# Editing a minibinder against an eL8/eL30/eS12/Gadd45 domain protein

The target was a ribosomal protein eL8/eL30/eS12/Gadd45 domain-containing protein from the TACK group.

Target sequence: MYIWRWVNITDIKKIESNLPIIYKTGKVLIGFNNVKWALSNEQDKIKAILLARNIPEEHEEEIMKLVKSINREIPVIKLTKTNIEIGDLCGRPHSISTLVIYDIGSAPISEDIFYG

Starting minibinder: MSEEMREMLRHLAAQLRNDPELARMVREDPEEVRRILRDVHGMKPRNEAEAREYYEALRSEGVDPELARLLFQ

Here is the predicted structure of the unmutated complex.
């Protein structure tokens, strides 16, 4: 069973404001192909999957199909930021349309935020 | 309206009643909240009749009329 598509807007904003710390101090894998690889190979370690507001529809569908096939709940959260904005938040010179979080590091949030 | 959209409107209504930060965001920048609802949640009324349905759904769930108008007027 995959996570409910509705996520509170203020929780999404809190995740976004913490993304720089999560990326810097946690364990994150970025990029569509890498997220698919993680879903196939490391699904037990995944805490959450984040999607850009403007992720291509076919990419979103493919990720959701993989998540639905997994016998545990993996939160998938669509952000209010574009791929360019997410890249900027992570301090990268390129856009990031998807990422997987294994560890939130030093971010002052609870992992419960991913479950709404 | 679809059952999926009605369920989403119930979630939105609960947040509007229970989260002062969301209520403040709607009052201060309703256009931005409308954009988020459209782009993230797929919540965009296609015409005036559908906008009124969304408004009425929020009102039936106890949402402040000002907030409901700002979102779906």
């Amino acid at each position: 069973m995959y996570i409910w598509r509705w996520v509170n807007i203020t929780d999404i904003k809190k995740i976004e404001s913490n993304l720089p710390i999560i990326y810097k101090t946690g364990k994150v894998l970025i990029g569509f192909n890498n997220v698919k690889w993680a879903l196939s190979n490391e699904q037990d370690k995944i805490k959450a999957i984040l999607l850009a507001r403007n992720i291509p529809e076919e990419h979103e569908e493919e990720i959701m199909k993989l998540v639905k096939s997994i016998n545990r709940e993996i939160p998938v959260i669509k952000l209010t930021k574009t791929n360019i904005e997410i890249g900027d938040l992570c301090g990268r010179p390129h856009s990031i349309s998807t990422l997987v979080i294994y560890d939130i590091g030093s971010a002052p949030i609870s992992e419960d935020i991913f479950y709404g | 309206m679809s059952e999926e959209m009605r369920e989403m409107l119930r979630h939105l209504a609960a947040q509007l009643r229970n989260d002062p930060e969301l209520a403040r965001m709607v009052r201060e920048d309703p256009e931005e909240v409308r954009r988020i609802l459209r782009d993230v949640h797929g919540m965009k009324p296609r015409n005036e009749a559908e906008a009124r349905e969304y408004y009425e759904a929020l009102r039936s769930e106890g949402v402040d009329p000002e907030l409901a108008r700002l979102l779906f007027q």

All structures and outcomes here were computed, not measured, and real binding may differ.

## 1. D39E

D39, in the binder's third helix, lay against R53 in a target loop. Lengthening it to glutamate left the prediction about level, so the starting design remained the current lead. E39 formed a salt bridge with R53, but the one between binder E32 and target K13 disappeared. The gain and the loss may have cancelled.

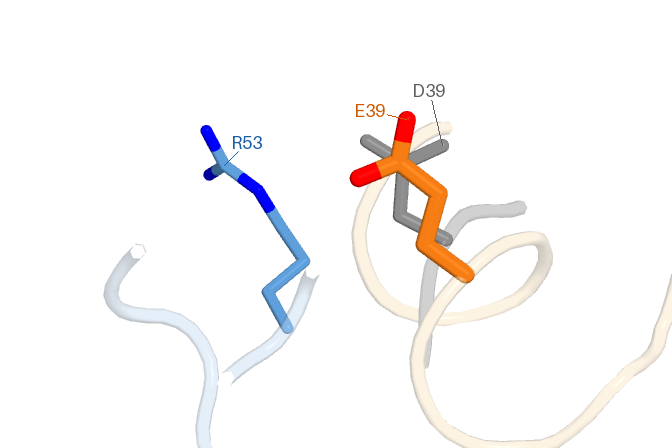
D39E beside target R53, with the old side chain in gray, the new one in orange and the target in blue. These views use one predicted model apiece and draw its polar contacts as dashes; only those that persist from model to model count as bonds in the text.

## 2. L12I

L12, in the binder's first helix, rested on the target's loop residue W6. The isoleucine version came out behind in the prediction. I12 still reached W6, but binder H41 lost touch with target I9. Isoleucine branches closer to the backbone than leucine, which may have suited the helix less well and shifted its neighbors.

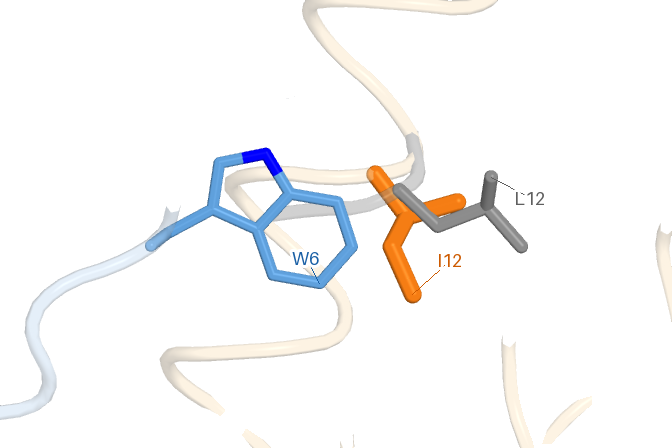
L12I near target W6.

## 3. H11W

Binder H11, also in the first helix, leaned on target W6. Tryptophan here was disfavored by the calculation. W11 spread across target W6, V7 and N8, while binder L12 and H41 both lost their packing against W6. The big ring probably got in their way, so one residue's wider reach came at the expense of the surrounding interface.

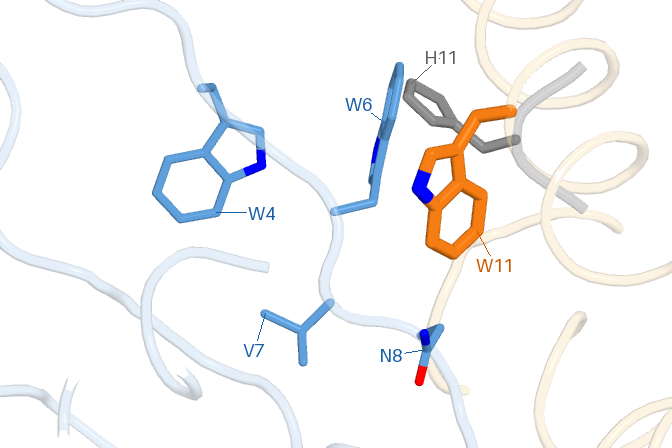
H11W with target W4, W6, V7 and N8.

## 4. L12K

This candidate put lysine in place of the binder leucine that sat against target W6. It was predicted to destabilize the complex severely, and no reliable binding arrangement emerged. With no contacts to inspect, the reason is an inference: a charged group was probably costly at a site suited to a hydrophobic side chain.

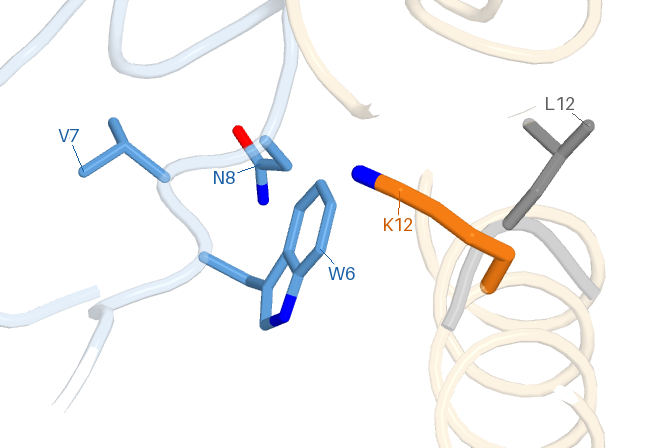
L12K with target W6, V7 and N8.

## 5. M43D

M43, in the loop after the binder's third helix, only grazed target W6. Aspartate there came out far behind in the prediction, and the binder could not be placed with confidence. So faint an original contact does not explain this. Methionine may have supported the binder's own fold, or a charge may have been unwelcome near the tryptophan.

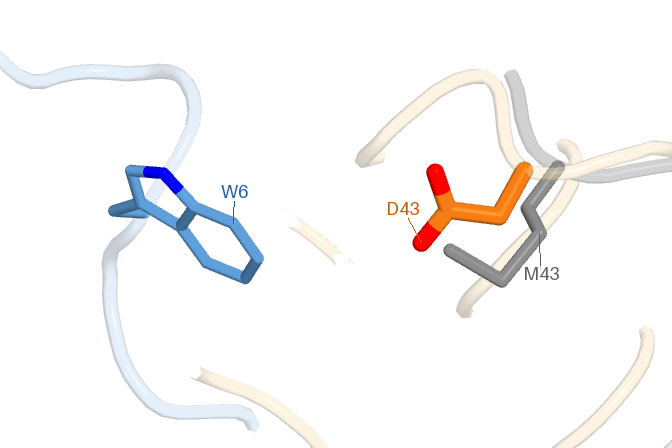
M43D near target W6.

## 6. D39Q

Here the binder aspartate next to target R53 became a neutral glutamine. The calculation disfavored it. Q39 lay against R53 and hydrogen-bonded to it, but binder H41 slipped off target I9. Since the similarly sized glutamate had been tolerated, the negative charge was probably what mattered beside this arginine.

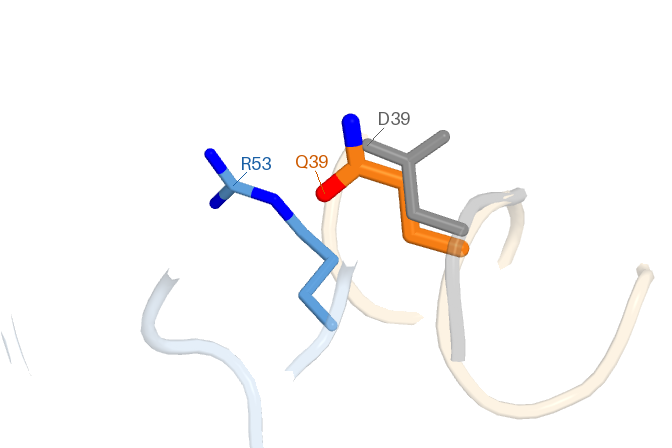
D39Q beside target R53.

## 7. D19I

D19, in the loop between the binder's first two helices, hydrogen-bonded to T10 on a target helix. Isoleucine was strongly disfavored by the calculation, which found no dependable way to seat the binder. Its side chain cannot make that hydrogen bond. Aspartate just before a helix also often caps it, so the edit may have disturbed the binder's shape too.

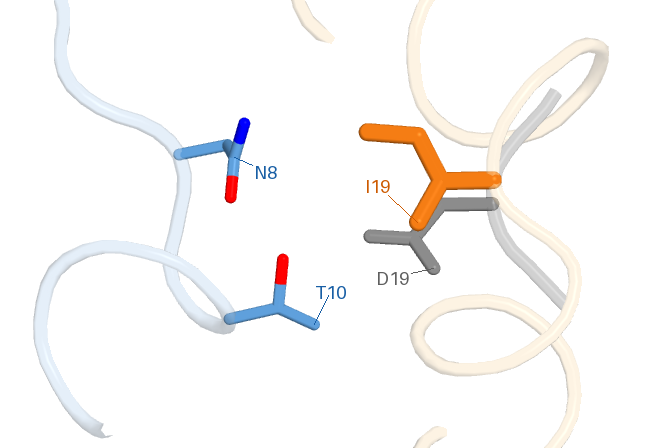
D19I with target N8 and T10.

## 8. E7L/D39N

E7, in the binder's first helix, had no consistent contact with the target, while D39 sat against target R53. The pair was predicted to destabilize the complex. L7 made no lasting contact either, and N39 stayed on R53. Binder E4 picked up target I3 and binder Q15 bonded to target T10, but binder H41 lost target I9. Removing the charge at 39 would fit the D39Q result, although E7L may have contributed.

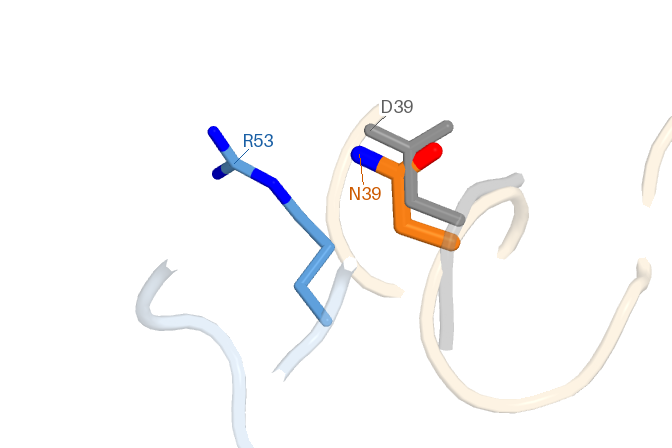
D39N, from the E7L/D39N candidate, beside target R53.

## 9. H11R/H41Q

Both binder histidines touched target W6. H41, in the third helix, also met target I9 and hydrogen-bonded to the backbone of target V7. Replacing them together made little difference to the prediction, and the starting design stayed the current lead. R11 and Q41 both lay against W6, and Q41 kept the backbone bond while losing I9. Neither histidine seemed essential, though opposing effects could have been hidden in the pair.

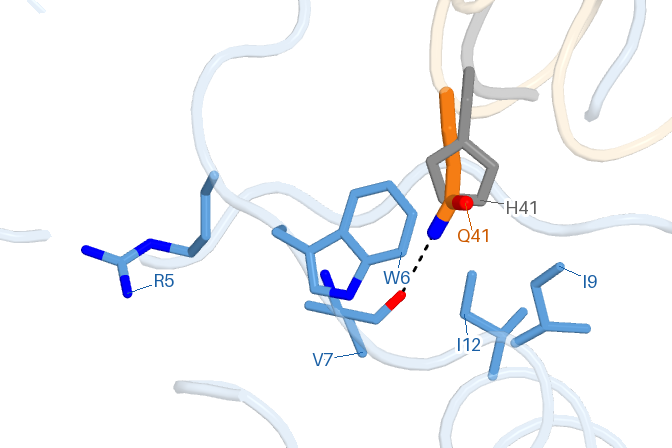
H41Q, from the H11R/H41Q candidate, with target R5, W6, V7, I9 and I12.

## 10. V40M

V40, in the binder's third helix, nestled against target K78 on a strand and T80 in the following loop. Methionine came out behind in the prediction. M40 left both residues for target I12, and binder H41 lost its V7 backbone bond and its contact with I9. The longer chain apparently did not fit the valine's spot and disturbed its neighbor.

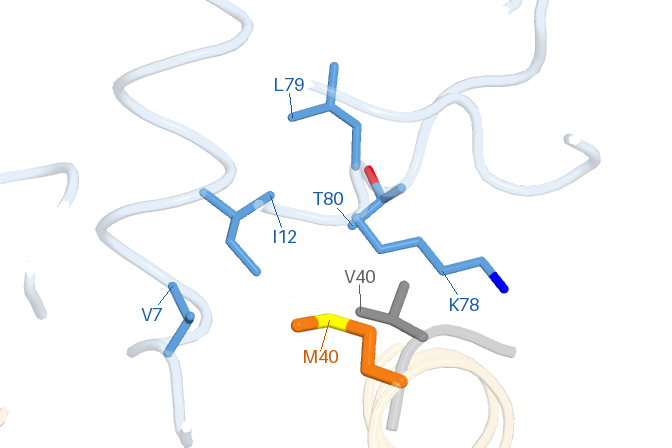
V40M with target V7, I12, K78, L79 and T80.

## 11. I36A

I36, in the binder's third helix, spanned target I9 and T80. Trimming it to alanine was disfavored by the calculation. A36 reached only I9, and other contacts rearranged: binder V40 moved from K78 and T80 to I12, binder L22 moved from I9 to T10, and binder M8 found target W4. Isoleucine's bulk probably filled space that kept this part of the binder seated.

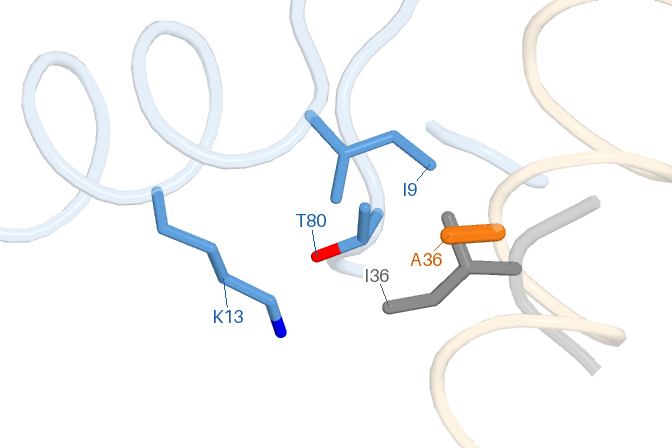
I36A with target I9, K13 and T80.

## 12. H11G

This edit removed the side chain of binder H11, which had rested on target W6. It was predicted to stabilize the complex greatly, and the candidate became the current lead. G11 hardly met W6, but binder Q15 gained hydrogen bonds to target W6 and T10, and binder M8 reached target R5. Binder L37 lost target I9.

Glycine usually weakens a helix, but here the freed space probably let the first helix settle better against the target. That would fit the setback with tryptophan and the lack of gain in the arginine-containing pair.

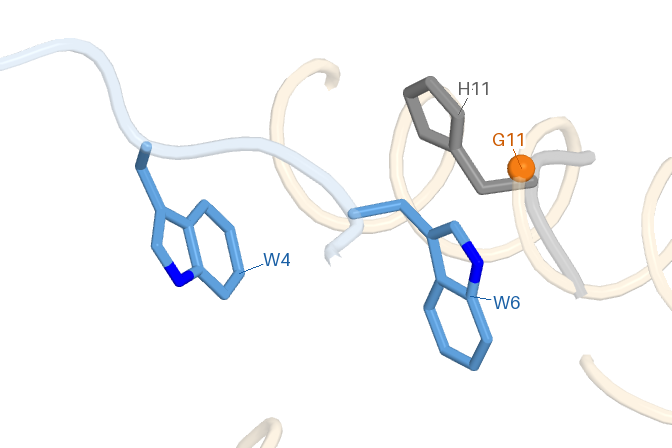
H11G with target W4 and W6.

## 13. H41F

On the H11G background, binder H41 still touched target W6 and I9 and bonded to the V7 backbone. Phenylalanine came out ahead in the prediction, making H11G/H41F the current lead. F41 gave up the hydrogen bond and fitted against target W6, V7, I9 and I12. These residues form a hydrophobic patch, where a nonpolar ring was likely worth more than the polar bond.

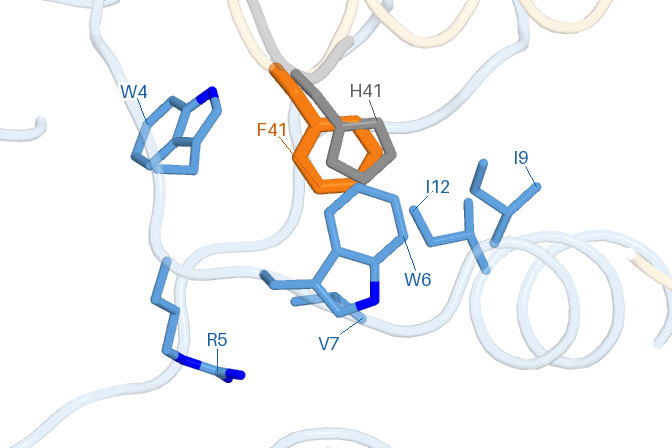
H41F with target W4, R5, W6, V7, I9 and I12.

## 14. M8F/R35K

M8, in the binder's first helix, lay along target I3, W4, R5 and W6. R35, in the third helix, held a positive charge close to target R53. The calculation heavily disfavored the pair. F8 touched only W6, and K35 preserved the like-charge encounter. Binder Q15 lost its hydrogen bonds to target W6, T10 and the I9 backbone, bonding to N8 instead. The rigid ring may have displaced the first helix, but neither edit was tested alone.

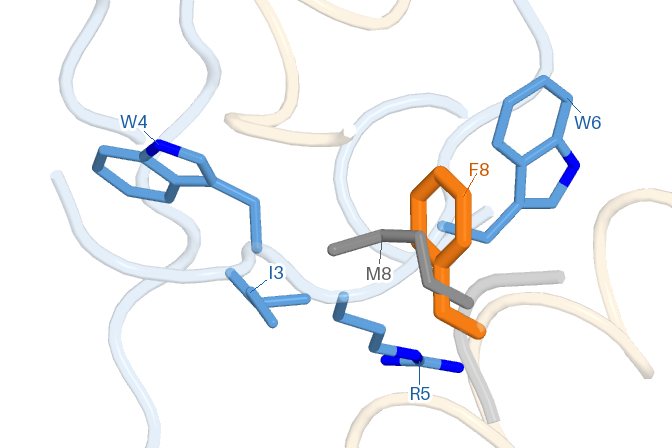
M8F, from the M8F/R35K candidate, with target I3, W4, R5 and W6.

## 15. D39E

In the current lead, binder D39 touched target R53 and used its backbone to hydrogen-bond to target K78. Glutamate was again neither favored nor disfavored by the calculation, and was not kept. E39 made a salt bridge with R53, but the K78 bond was absent. Either acidic residue seemed to serve here.

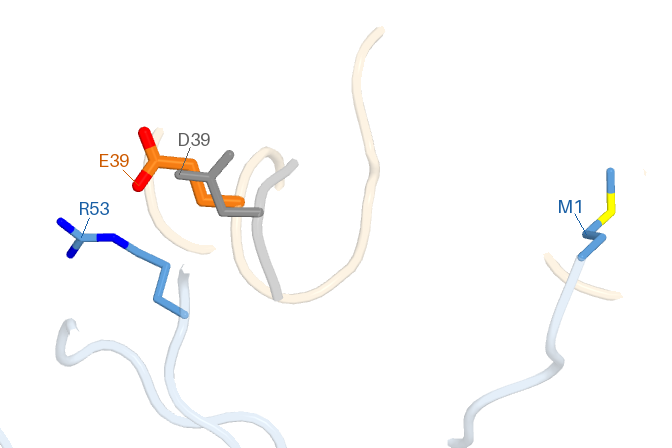
D39E with target M1 and R53.

## 16. E4P

E4, near the start of the binder's first helix, had no persistent contact with the target. Proline left the predicted stability essentially unchanged and was not carried forward. P4 made no regular contact either, though binder D39 lost its backbone bond to target K78. Proline is often tolerated in a helix's first turn, which may explain why it cost so little.

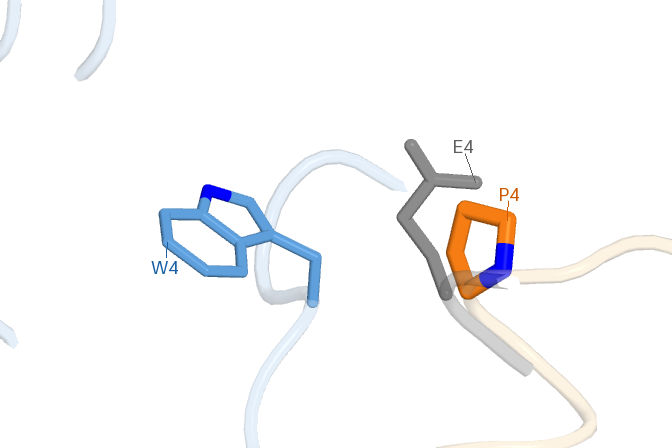
E4P near target W4.

## 17. F41Q

Binder F41 covered target W6, V7, I9 and I12. The glutamine version fell far behind in the prediction. Q41 touched W6 and restored the V7 backbone bond but missed both isoleucines, and binder D39 lost its bond to target K78. Glutamine had been tolerated in place of histidine, alongside H11R. Here it replaced a better-fitting ring, and the hydrogen bond apparently could not repay the lost hydrophobic packing.

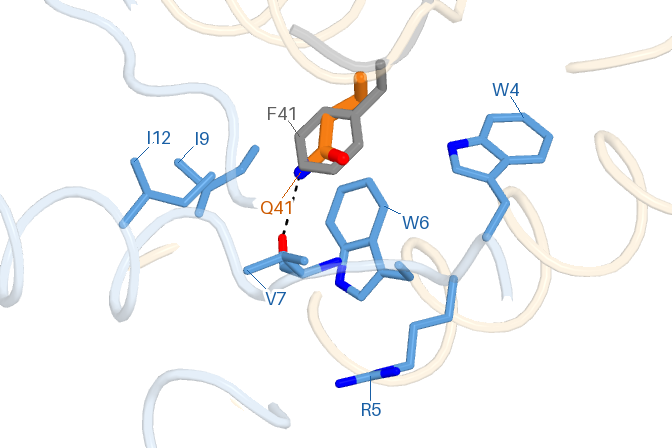
F41Q with target W4, R5, W6, V7, I9 and I12.

## 18. M8L/R35M

Binder M8 ran along target I3 through W6, and binder R35 faced the like charge of target R53. Together these edits were predicted to stabilize the complex, and the candidate became the current lead. L8 touched just R5 and W6, M35 lay against R53, and binder E32 gained a salt bridge with target K13. Removing the repulsion is a plausible reason, and leucine may also have fitted well, but the credit cannot be divided between them.

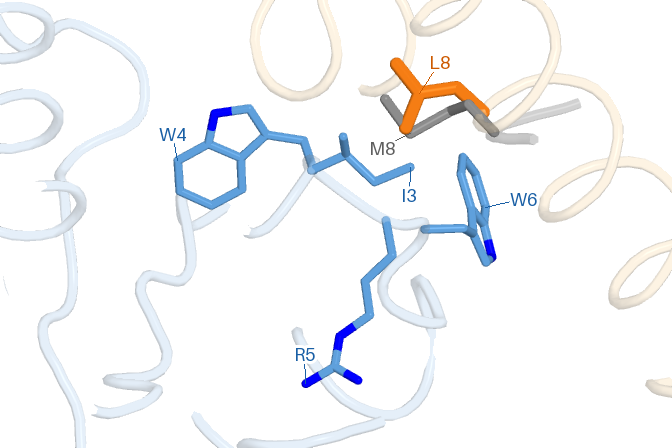
M8L, from the M8L/R35M candidate, with target I3, W4, R5 and W6.

## The resulting design

The best design overall carried M8L/H11G/R35M/H41F. It came out far ahead of the start in the prediction, with a confidently modelled interface.

Final sequence: MSEEMRELLRGLAAQLRNDPELARMVREDPEEVRMILRDVFGMKPRNEAEAREYYEALRSEGVDPELARLLFQ

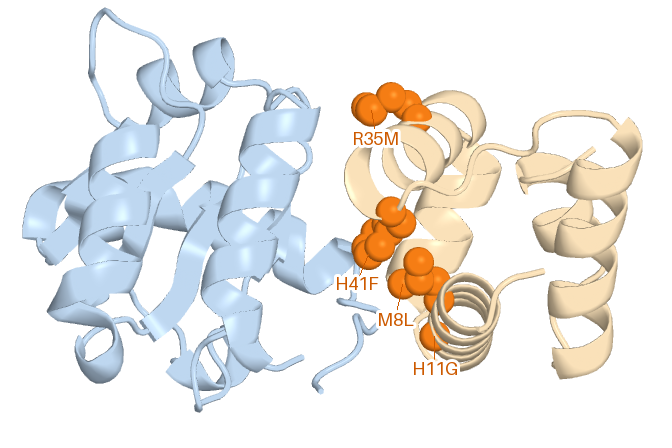
The final complex, with the target in pale blue, the binder in pale orange and the side chains that differ from the start as orange spheres.

## What this target wants from a binder

The predictions favored hydrophobic coverage of target W6, I9 and I12. Phenylalanine at binder position 41 spanned that patch, supported by leucines at 8, 12 and 37 around W6 and at 22 against I9. Binder I36 and V40 extended the packing to target T80 and K78. Size mattered in both directions: alanine was disfavored at 36 and methionine at 40, while position 11 did best with no side chain at all.

Around this core, the predicted interface used binder Q15 to hydrogen-bond to target W6, T10 and the I9 backbone, binder D19 to bond to T10, and binder E32 to pair with K13. Beside target R53, the calculation favored an acidic residue at 39. It also favored neutral methionine at 35, though only as tested together with M8L.

The predictions argued against a bulky ring at binder position 11, lysine or isoleucine at 12, isoleucine at 19, a neutral amide at 39, glutamine in place of F41 and aspartate at 43. Phenylalanine at 8 and a positive charge at 35 were also suspect, on the less certain evidence of paired edits.